A binder at this site on the HPr domain-containing protein from Enterovibrio has to satisfy two kinds of surface at once. Strands present lysines, aromatic rings and exposed backbone, while a neighbouring helix mixes hydrophobic side chains with acidic ones.

Target sequence: MEEHVKAKVWLTGGFDLHVRPAARLARLMQGYDARVELAETVDGPWVCATRQAALVRLKLRSDYPVYIRASGQDKIAAMSVIVDCLEGVDCQQRENR

The starting binder is an antibody Fv: VH: EVKLLESGPGLVAPSESLSITCTISGFSVTSVKVSWIRQPPGKGLEWLGVIYKSGSTYFNSLFKSRLSITRDNSKSQVFLEMDSLQTDDTAMYYCAKDYPIRGFDYWGQGTSVTVSS VL: EIVMTQSPKFMSTSIGDRVNITCKATQNVNDQLTWYQQKPGQSPQALIFLASIPLTGVPARFTGSGSGTDFTLTINNVKSEDLADYFCLQSDDLQLTFGSGTKLEIK

Structure prediction before any mutation:
Amino acid sequence: MEEHVKAKVWLTGGFDLHVRPAARLARLMQGYDARVELAETVDGPWVCATRQAALVRLKLRSDYPVYIRASGQDKIAAMSVIVDCLEGVDCQQRENR
Amino acid sequence: EVKLLESGPGLVAPSESLSITCTISGFSVTSVKVSWIRQPPGKGLEWLGVIYKSGSTYFNSLFKSRLSITRDNSKSQVFLEMDSLQTDDTAMYYCAKDYPIRGFDYWGQGTSVTVSS
Amino acid sequence: EIVMTQSPKFMSTSIGDRVNITCKATQNVNDQLTWYQQKPGQSPQALIFLASIPLTGVPARFTGSGSGTDFTLTINNVKSEDLADYFCLQSDDLQLTFGSGTKLEIK
């Protein structure tokens, strides 16, 4: 039985998970021995954080939390990283287009 | 080494405003999420509000109308301002660094504020 | 607002005893519960995060348990340096709330 750590993240900083931030997040999460999943509700449906296309389809709203769960060997580290990313600017696109 | 240090007025008259400065060293003020917490004498801890890395703020609903949190990146400082002080606002005031999932991992030593006529 | 109620408010114990401090939430806060220790004259320090995971350097005699609404901090083999106030903090909601606090004295 997999044990999850769980968190809620509020996107009060105006983070928008469009194509490039989603790609950056997906790439970042691949560096952890953990399965990290996001959902719009506490009951899912859950989207794997390494799947860019699925991340882009999430309907994230500033007045509702993003639900996150993580399992695996690196679950604590991975959770800390993704929460930091979603609360800040670290995963936002910075490249010229 | 990360350090936070609060500096405040010490004594404030009722109905006046409070301004407390949190000076941060060891990292950029825009790379941290900072909360303000207070502790009335002999009582528990009370979370007041937070400033995120982006500069966005969120406040405890009980204090929201009286609070402001801002920062000055060039001075590595975060500021707490509170209006319309009363004697029950007497407390030790702390700033603390919020680390995702792990809670407040660094606290300042606190600054005592007494509200008295 | 999520209210966090701690029990007991005050406890006097002897060196070597086992102490349980409970924290109860008015609604489900999942595992988003951190325990803090505040020694006399000092700022609070985090002990346990995510209800049960100790921070680096925290002695093994401190353990956390529970999830949802009911949480327990256990101090095994109490030592004189454990004289402190203990607080829980829920961070499941955007508005953070501390528990009412527990004062631990050592006989």

All structures here are predicted, and each outcome is a computed assessment of the interface, not a measurement. Binder residues are labelled heavy or light and numbered sequentially along each chain.

At the start, heavy Lys33 and Lys53 form salt bridges with target acids, and heavy Pro100 and Ile101 rest on the helix. Light Gln32, Asp92 and Leu94 meet the strands. Each design is made from the best one so far, the incumbent, and compared with it.

## Design 1: both CDR1 loops

Checked in silico, heavy Ser31Asp + light Gln32Phe looks like an upgrade. Light Gln32 hydrogen-bonds to the backbone of target Lys6, whereas the phenylalanine lies against target Lys6, Ala7, Lys8 and Tyr67. A ring plausibly suits this patch because lysine stems are hydrocarbon. Heavy position 31 has no stable contact before or after. The pose also shifts, and this comparison cannot divide the credit. Both edits are carried forward.

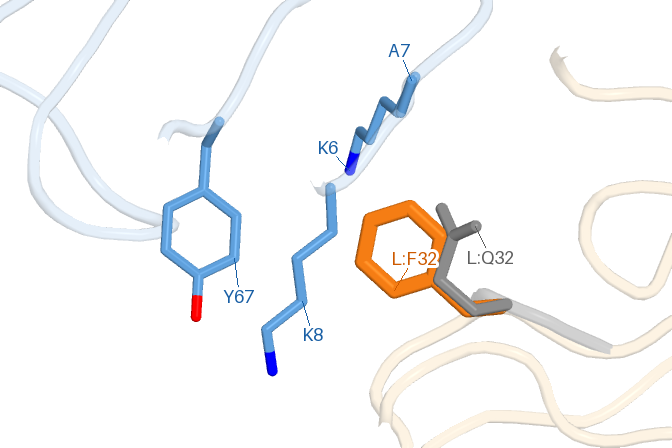
Light Gln32Phe, with the old binder laid onto the new pose, shows the old side chain in gray, the new in orange, and target Lys6, Ala7, Lys8 and Tyr67 in blue. The close-ups each come from a single predicted structure, whose polar contacts are dashed; the discussion ignores those that don't recur across predictions.

## Design 2: arginine in CDR-L3

The predicted binding verdict on light Leu94Arg: improved. Both side chains sit against target Trp10, and light Asp92 loses its packing against target Lys8. Arginine can lay its positive charge over an indole ring, which may explain the gain. The edit is kept.

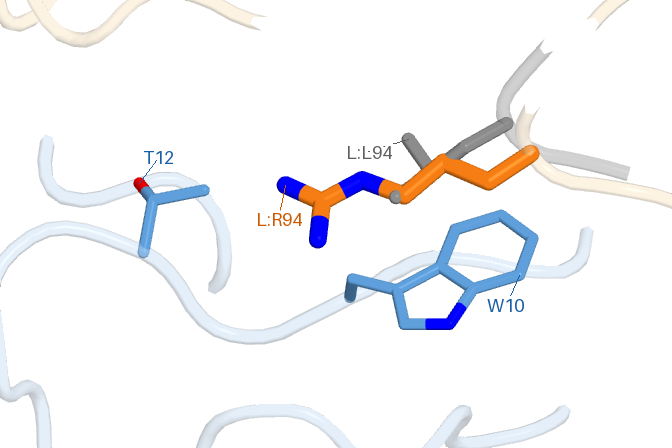
Light Leu94Arg beside target Trp10 and Thr12.

## Design 3: lysine in CDR-H3

Heavy Pro100Lys is expected to leave binding about as it is. The proline touches target Ser80 and Val83; the lysine touches target Val9 and Val83 and hydrogen-bonds to the backbone of target Lys8. Meanwhile, heavy Ile101 loses contact with target Val5 and Ile76, so gains and losses may cancel. The incumbent stays.

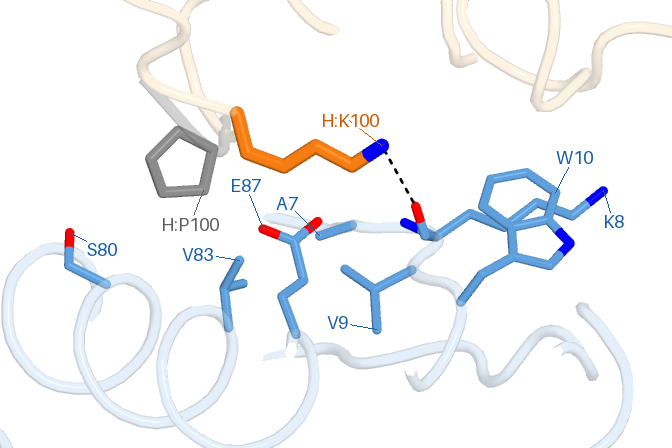
Heavy Pro100Lys among target Lys8, Val9, Ser80 and Val83.

## Design 4: tyrosine in CDR-L2

The light Leu50Tyr variant is predicted to bind far more weakly than the incumbent. Leucine covers target Val5 and Lys6, but tyrosine keeps only the latter. The salt bridge from light Asp31 to target Lys6 also disappears, suggesting that the larger ring disturbs its neighbours. Leucine is retained.

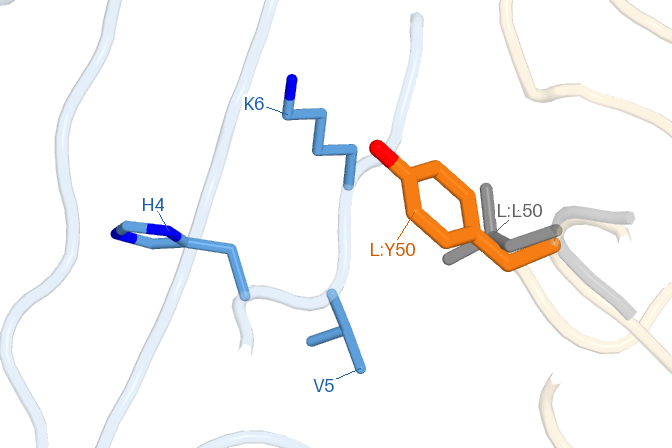
Light Leu50Tyr beside target His4, Val5 and Lys6.

## Design 5: two larger side chains

Heavy Tyr52Trp + light Asp31Glu decreases the binder's modelled affinity. Each replacement keeps its partners: target Thr12 and Glu87 for the ring, and target Lys6 for the acid. Heavy Ser54 gains a hydrogen bond to target Thr12, while heavy Lys53 stops packing against target Asp84. These contacts do not clearly explain the decline, and neither edit is kept.

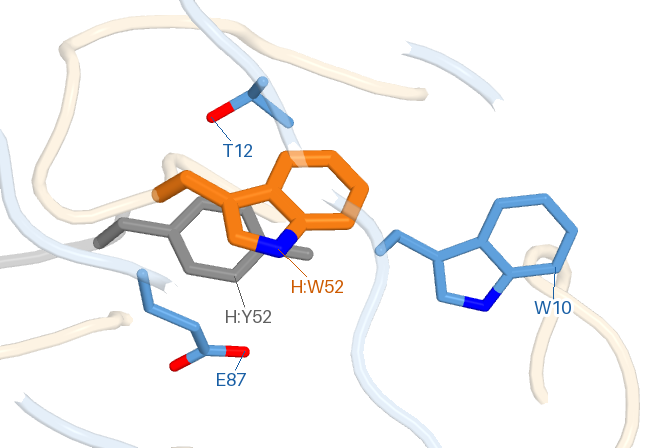
Heavy Tyr52Trp near target Trp10, Thr12 and Glu87.

## Design 6: charge in CDR-H3

In silico, heavy Tyr99Asp + heavy Arg102Tyr comes out as an upgrade. Heavy position 99 gives up its contact with target Ile76, which heavy position 102 only grazes before and after. Heavy Ser54 gains a hydrogen bond to the backbone of target Glu87. The benefit may be indirect, through loop shape or charge, and cannot be assigned to either edit. Both join the incumbent.

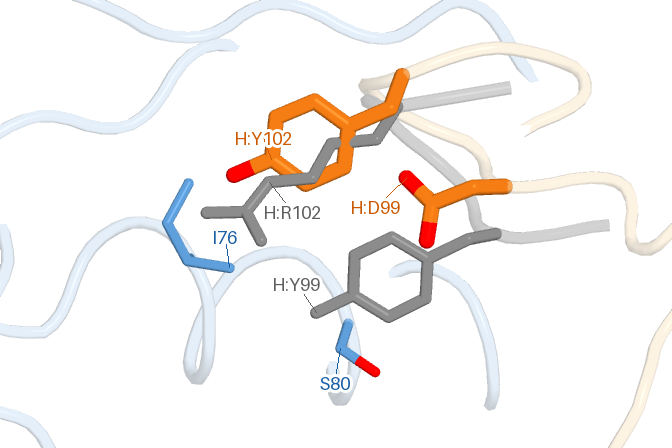
Heavy Tyr99Asp + heavy Arg102Tyr near target Ile76 and Ser80.

## Design 7: tyrosine in CDR-L3

For light Arg94Tyr, the computed verdict is much worse binding. Tyrosine still meets target Trp10, but heavy Lys53 and Ser54 lose contacts along target Glu87, Gly88 and Val89. Since leucine also trails arginine here, simply covering the tryptophan seems insufficient, and positive charge may matter. Arginine stays.

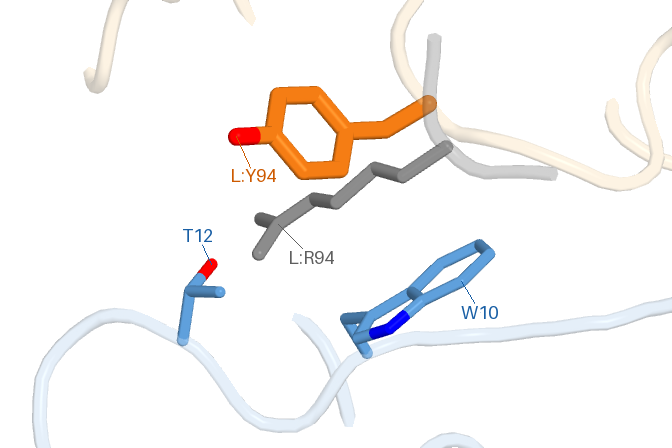
Light Arg94Tyr beside target Trp10 and Thr12.

## Design 8: serine in CDR-H3

Heavy Pro100Ser is expected to improve binding. The proline's contact with target Val83 gives way to a hydrogen bond with target Glu87. Heavy Lys53 gains a salt bridge to that same acid while losing packing against target Asp84 and Val89, and heavy Tyr52 trades target Glu87 for Trp10. A small hydroxyl side chain appears to help organize a polar network around the carboxylate. The edit is carried forward.

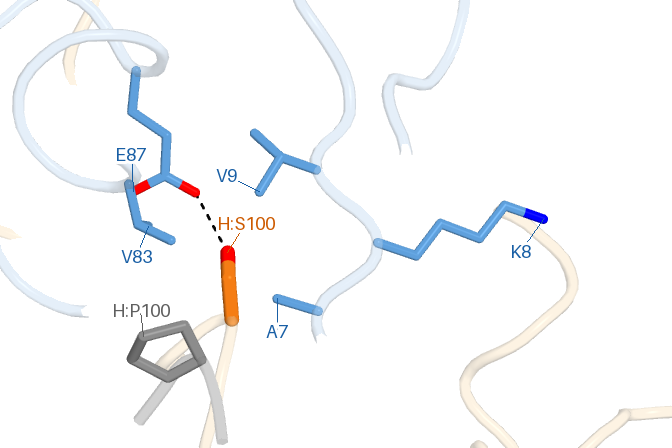
Heavy Pro100Ser among target Lys8, Val9, Val83 and Glu87.

## Design 9: both CDR3 loops

The heavy Ile101Val + light Arg94Leu variant is modelled as a far weaker binder than the incumbent. Valine keeps target Met79 and Val83 but no longer reaches Ser80. In the incumbent, light Arg94 now forms a salt bridge with target Asp63, which leucine forfeits while still touching target Trp10. Either loss could contribute, and both edits are dropped.

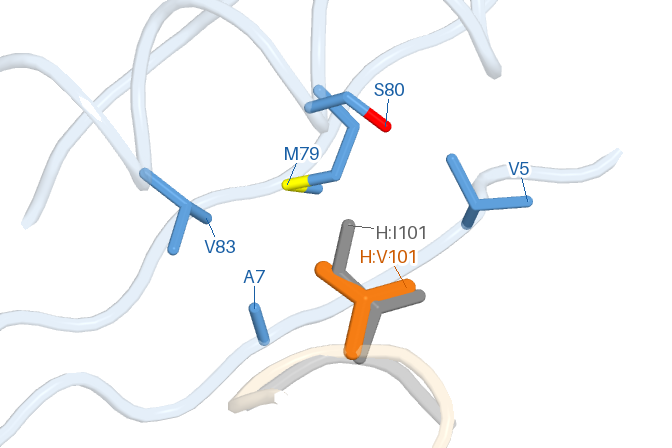
Heavy Ile101Val facing target Met79, Ser80 and Val83.

## Design 10: both CDR2 loops

Heavy Tyr52His + light Leu50Trp lowers predicted affinity. Histidine holds target Thr12 but loses Trp10. The new tryptophan keeps leucine's contacts with target Val5 and Lys6 and adds a hydrogen bond to that lysine's backbone. Lost aromatic packing or added bulk could be responsible. The incumbent stands.

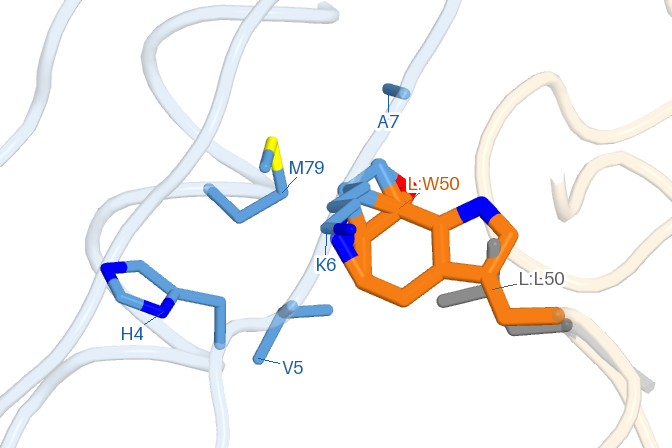
Light Leu50Trp near target Val5, Lys6 and Met79.

## Design 11: glutamine in CDR-L1

Checked computationally, light Phe32Gln looks like a large downgrade. The ring spans target Lys6, Ala7, Lys8 and Tyr67, while glutamine touches only the alanine. Salt bridges from light Asp31 to target Lys6 and from heavy Lys53 to target Glu87 also vanish. This reversal isolates the phenylalanine and suggests that it steadies the wider interface, so it remains.

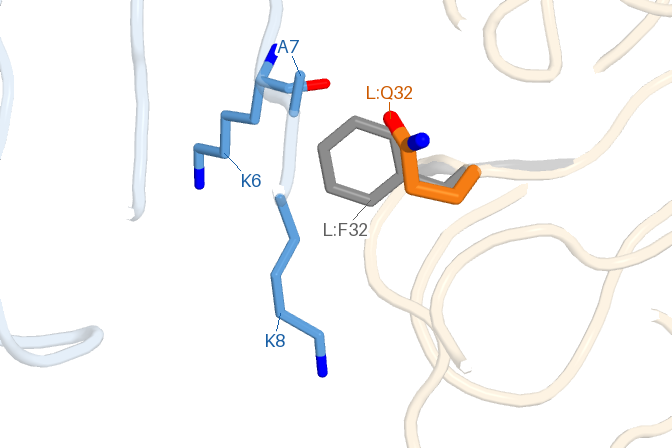
Light Phe32Gln beside target Lys6, Ala7 and Lys8, with the old binder laid onto the new pose.

## Design 12: a pair in CDR-H2

The modelled verdict on heavy Tyr52Asn + heavy Ser54Lys: binding worsens. Asparagine only brushes target Thr12 and Glu87, where tyrosine rests on target Trp10 and Thr12. The lysine replaces serine's hydrogen bond to target Thr12 with one to the backbone of target Gly88, and heavy Lys53 loses its bridge to target Glu87. The loop seems to loosen its hold around the threonine. Neither edit is adopted.

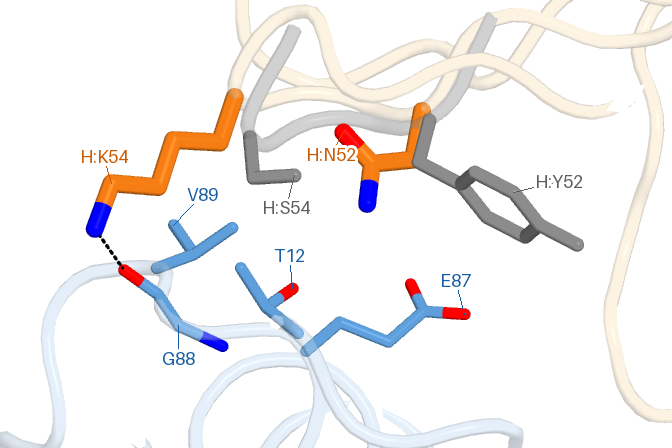
Heavy Tyr52Asn + heavy Ser54Lys near target Thr12, Glu87 and Gly88, with the old binder laid onto the new pose.

## Design 13: asparagine in CDR-H3

Heavy Tyr102Asn is expected to weaken binding. Tyrosine makes only glancing contact with target Ile76, and asparagine has no stable partner. So small a difference hardly explains the result, though the ring might support the loop's shape. Tyrosine is retained.

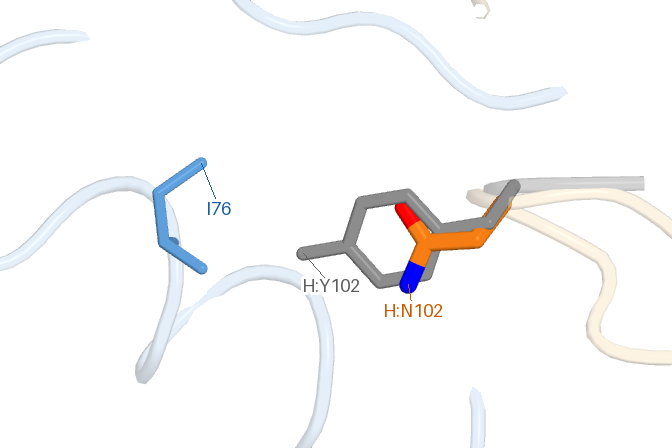
Heavy Tyr102Asn near target Ile76.

## Design 14: light position 91

The light Ser91Leu variant is predicted to bind about as well as the incumbent. Both side chains merely skim target Lys8, so the extra hydrocarbon apparently finds little to engage. The incumbent is unchanged.

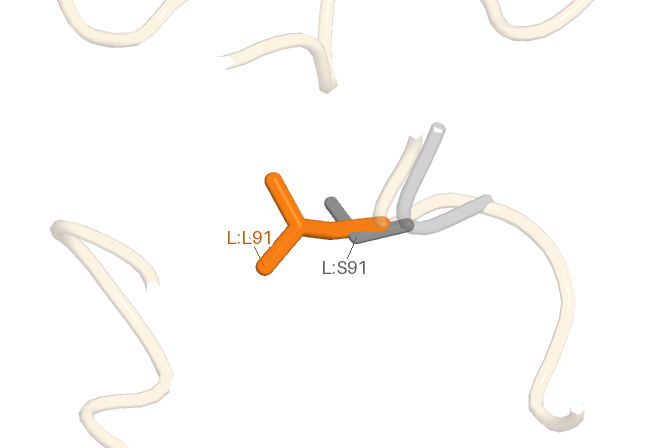
Light Ser91Leu, with no target residue close enough to be drawn.

## Design 15: two leucines

Heavy Tyr102Leu + light Arg94Leu sharply decreases computed affinity. Heavy position 102 loses its faint touch on target Ile76, and light position 94 loses its salt bridge to target Asp63. Elsewhere, heavy Tyr52 leaves target Trp10 and heavy Lys53 leaves target Glu87. The arginine is a suspect, as in design 9, but paired edits cannot establish that. Both are discarded.

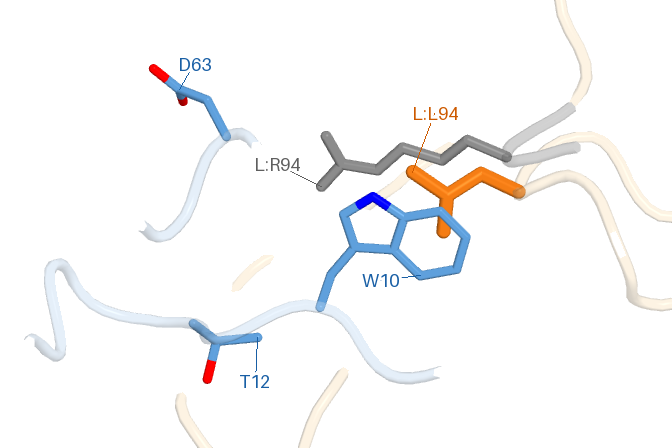
Light Arg94Leu beside target Trp10, Thr12 and Asp63.

## Design 16: light position 94 alone

Tested alone in silico, light Arg94Leu looks like a major downgrade. Contact with target Trp10 persists, but the bridge to target Asp63 goes, as does a hydrogen bond from heavy Ser56 to the backbone of target Gly13. This edit could account for the large losses in designs 9 and 15, leaving the effects of its companions there unresolved. Arginine stays.

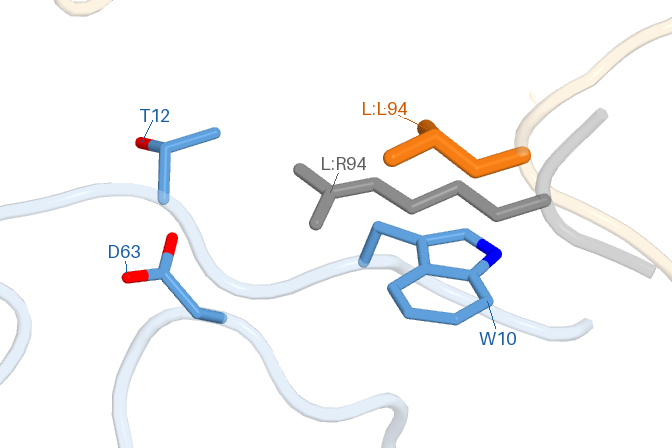
Light Arg94Leu with target Trp10, Thr12 and Asp63.

## Design 17: two glutamines

For light Asn30Gln + light Phe32Gln, the predicted verdict is worse binding. Light position 30 stays peripheral, grazing target Val42 and now Lys6. Light Gln32 hydrogen-bonds to the backbone of target Lys6 in place of the ring's broad packing, while light Asp31 and Leu50 lose their hold on that lysine. Given design 11, the missing ring is the likelier cause. Neither edit is kept.

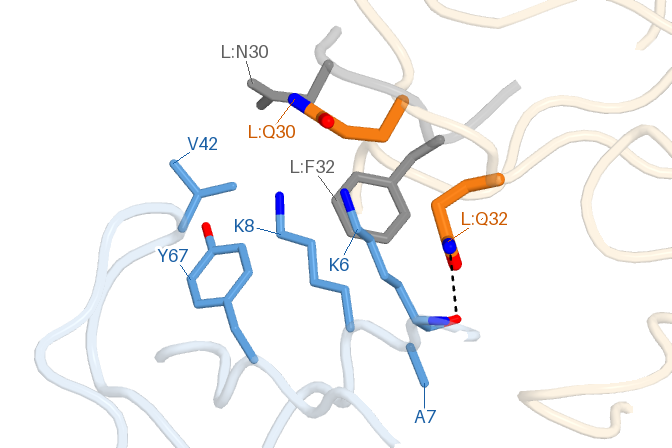
Light Asn30Gln + light Phe32Gln near target Lys6, Lys8, Val42 and Tyr67, with the old binder laid onto the new pose.

## What the target wants

Design 8 is the overall best, with a confidently modelled interface and far better predicted binding than the start. It carries heavy Ser31Asp + Tyr99Asp + Pro100Ser + Arg102Tyr and light Gln32Phe + Leu94Arg.

Final sequence: VH: EVKLLESGPGLVAPSESLSITCTISGFSVTDVKVSWIRQPPGKGLEWLGVIYKSGSTYFNSLFKSRLSITRDNSKSQVFLEMDSLQTDDTAMYYCAKDDSIYGFDYWGQGTSVTVSS VL: EIVMTQSPKFMSTSIGDRVNITCKATQNVNDFLTWYQQKPGQSPQALIFLASIPLTGVPARFTGSGSGTDFTLTINNVKSEDLADYFCLQSDDRQLTFGSGTKLEIK

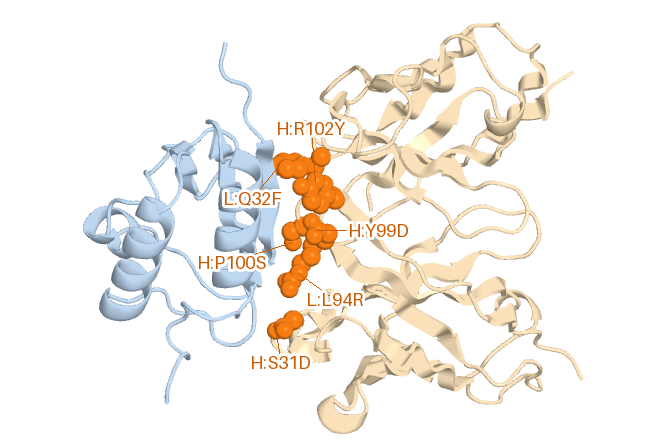
The final complex, with the target in pale blue, the binder in pale orange and side chains that differ from the start as orange spheres.

On the strands, the predictions most clearly favor phenylalanine at light 32, spread across target Lys6, Ala7, Lys8 and Tyr67, and arginine at light 94, engaging target Trp10 and Asp63. Light Asp31 and Asp92 pair with the two target lysines, and light Leu50 supplies compact packing against target Val5 and Lys6.

On the helix, they favor a small hydrogen-bond donor, serine, at heavy 100, joining heavy Lys33 and Lys53 around target Glu87. Heavy Ile101 covers target Met79, Ser80 and Val83, while heavy Tyr52, Ser54 and Ser56 gather around target Thr12 in a nearby loop, although no edit tests these four individually. Tyrosine is preferred to asparagine at heavy 102 despite scant contact.

The predictions argue against glutamine at light 32, uncharged leucine or tyrosine at light 94, and tyrosine at light 50. With less certainty, because the evidence comes from paired edits, they also discourage tryptophan at light 50 and replacing heavy Tyr52.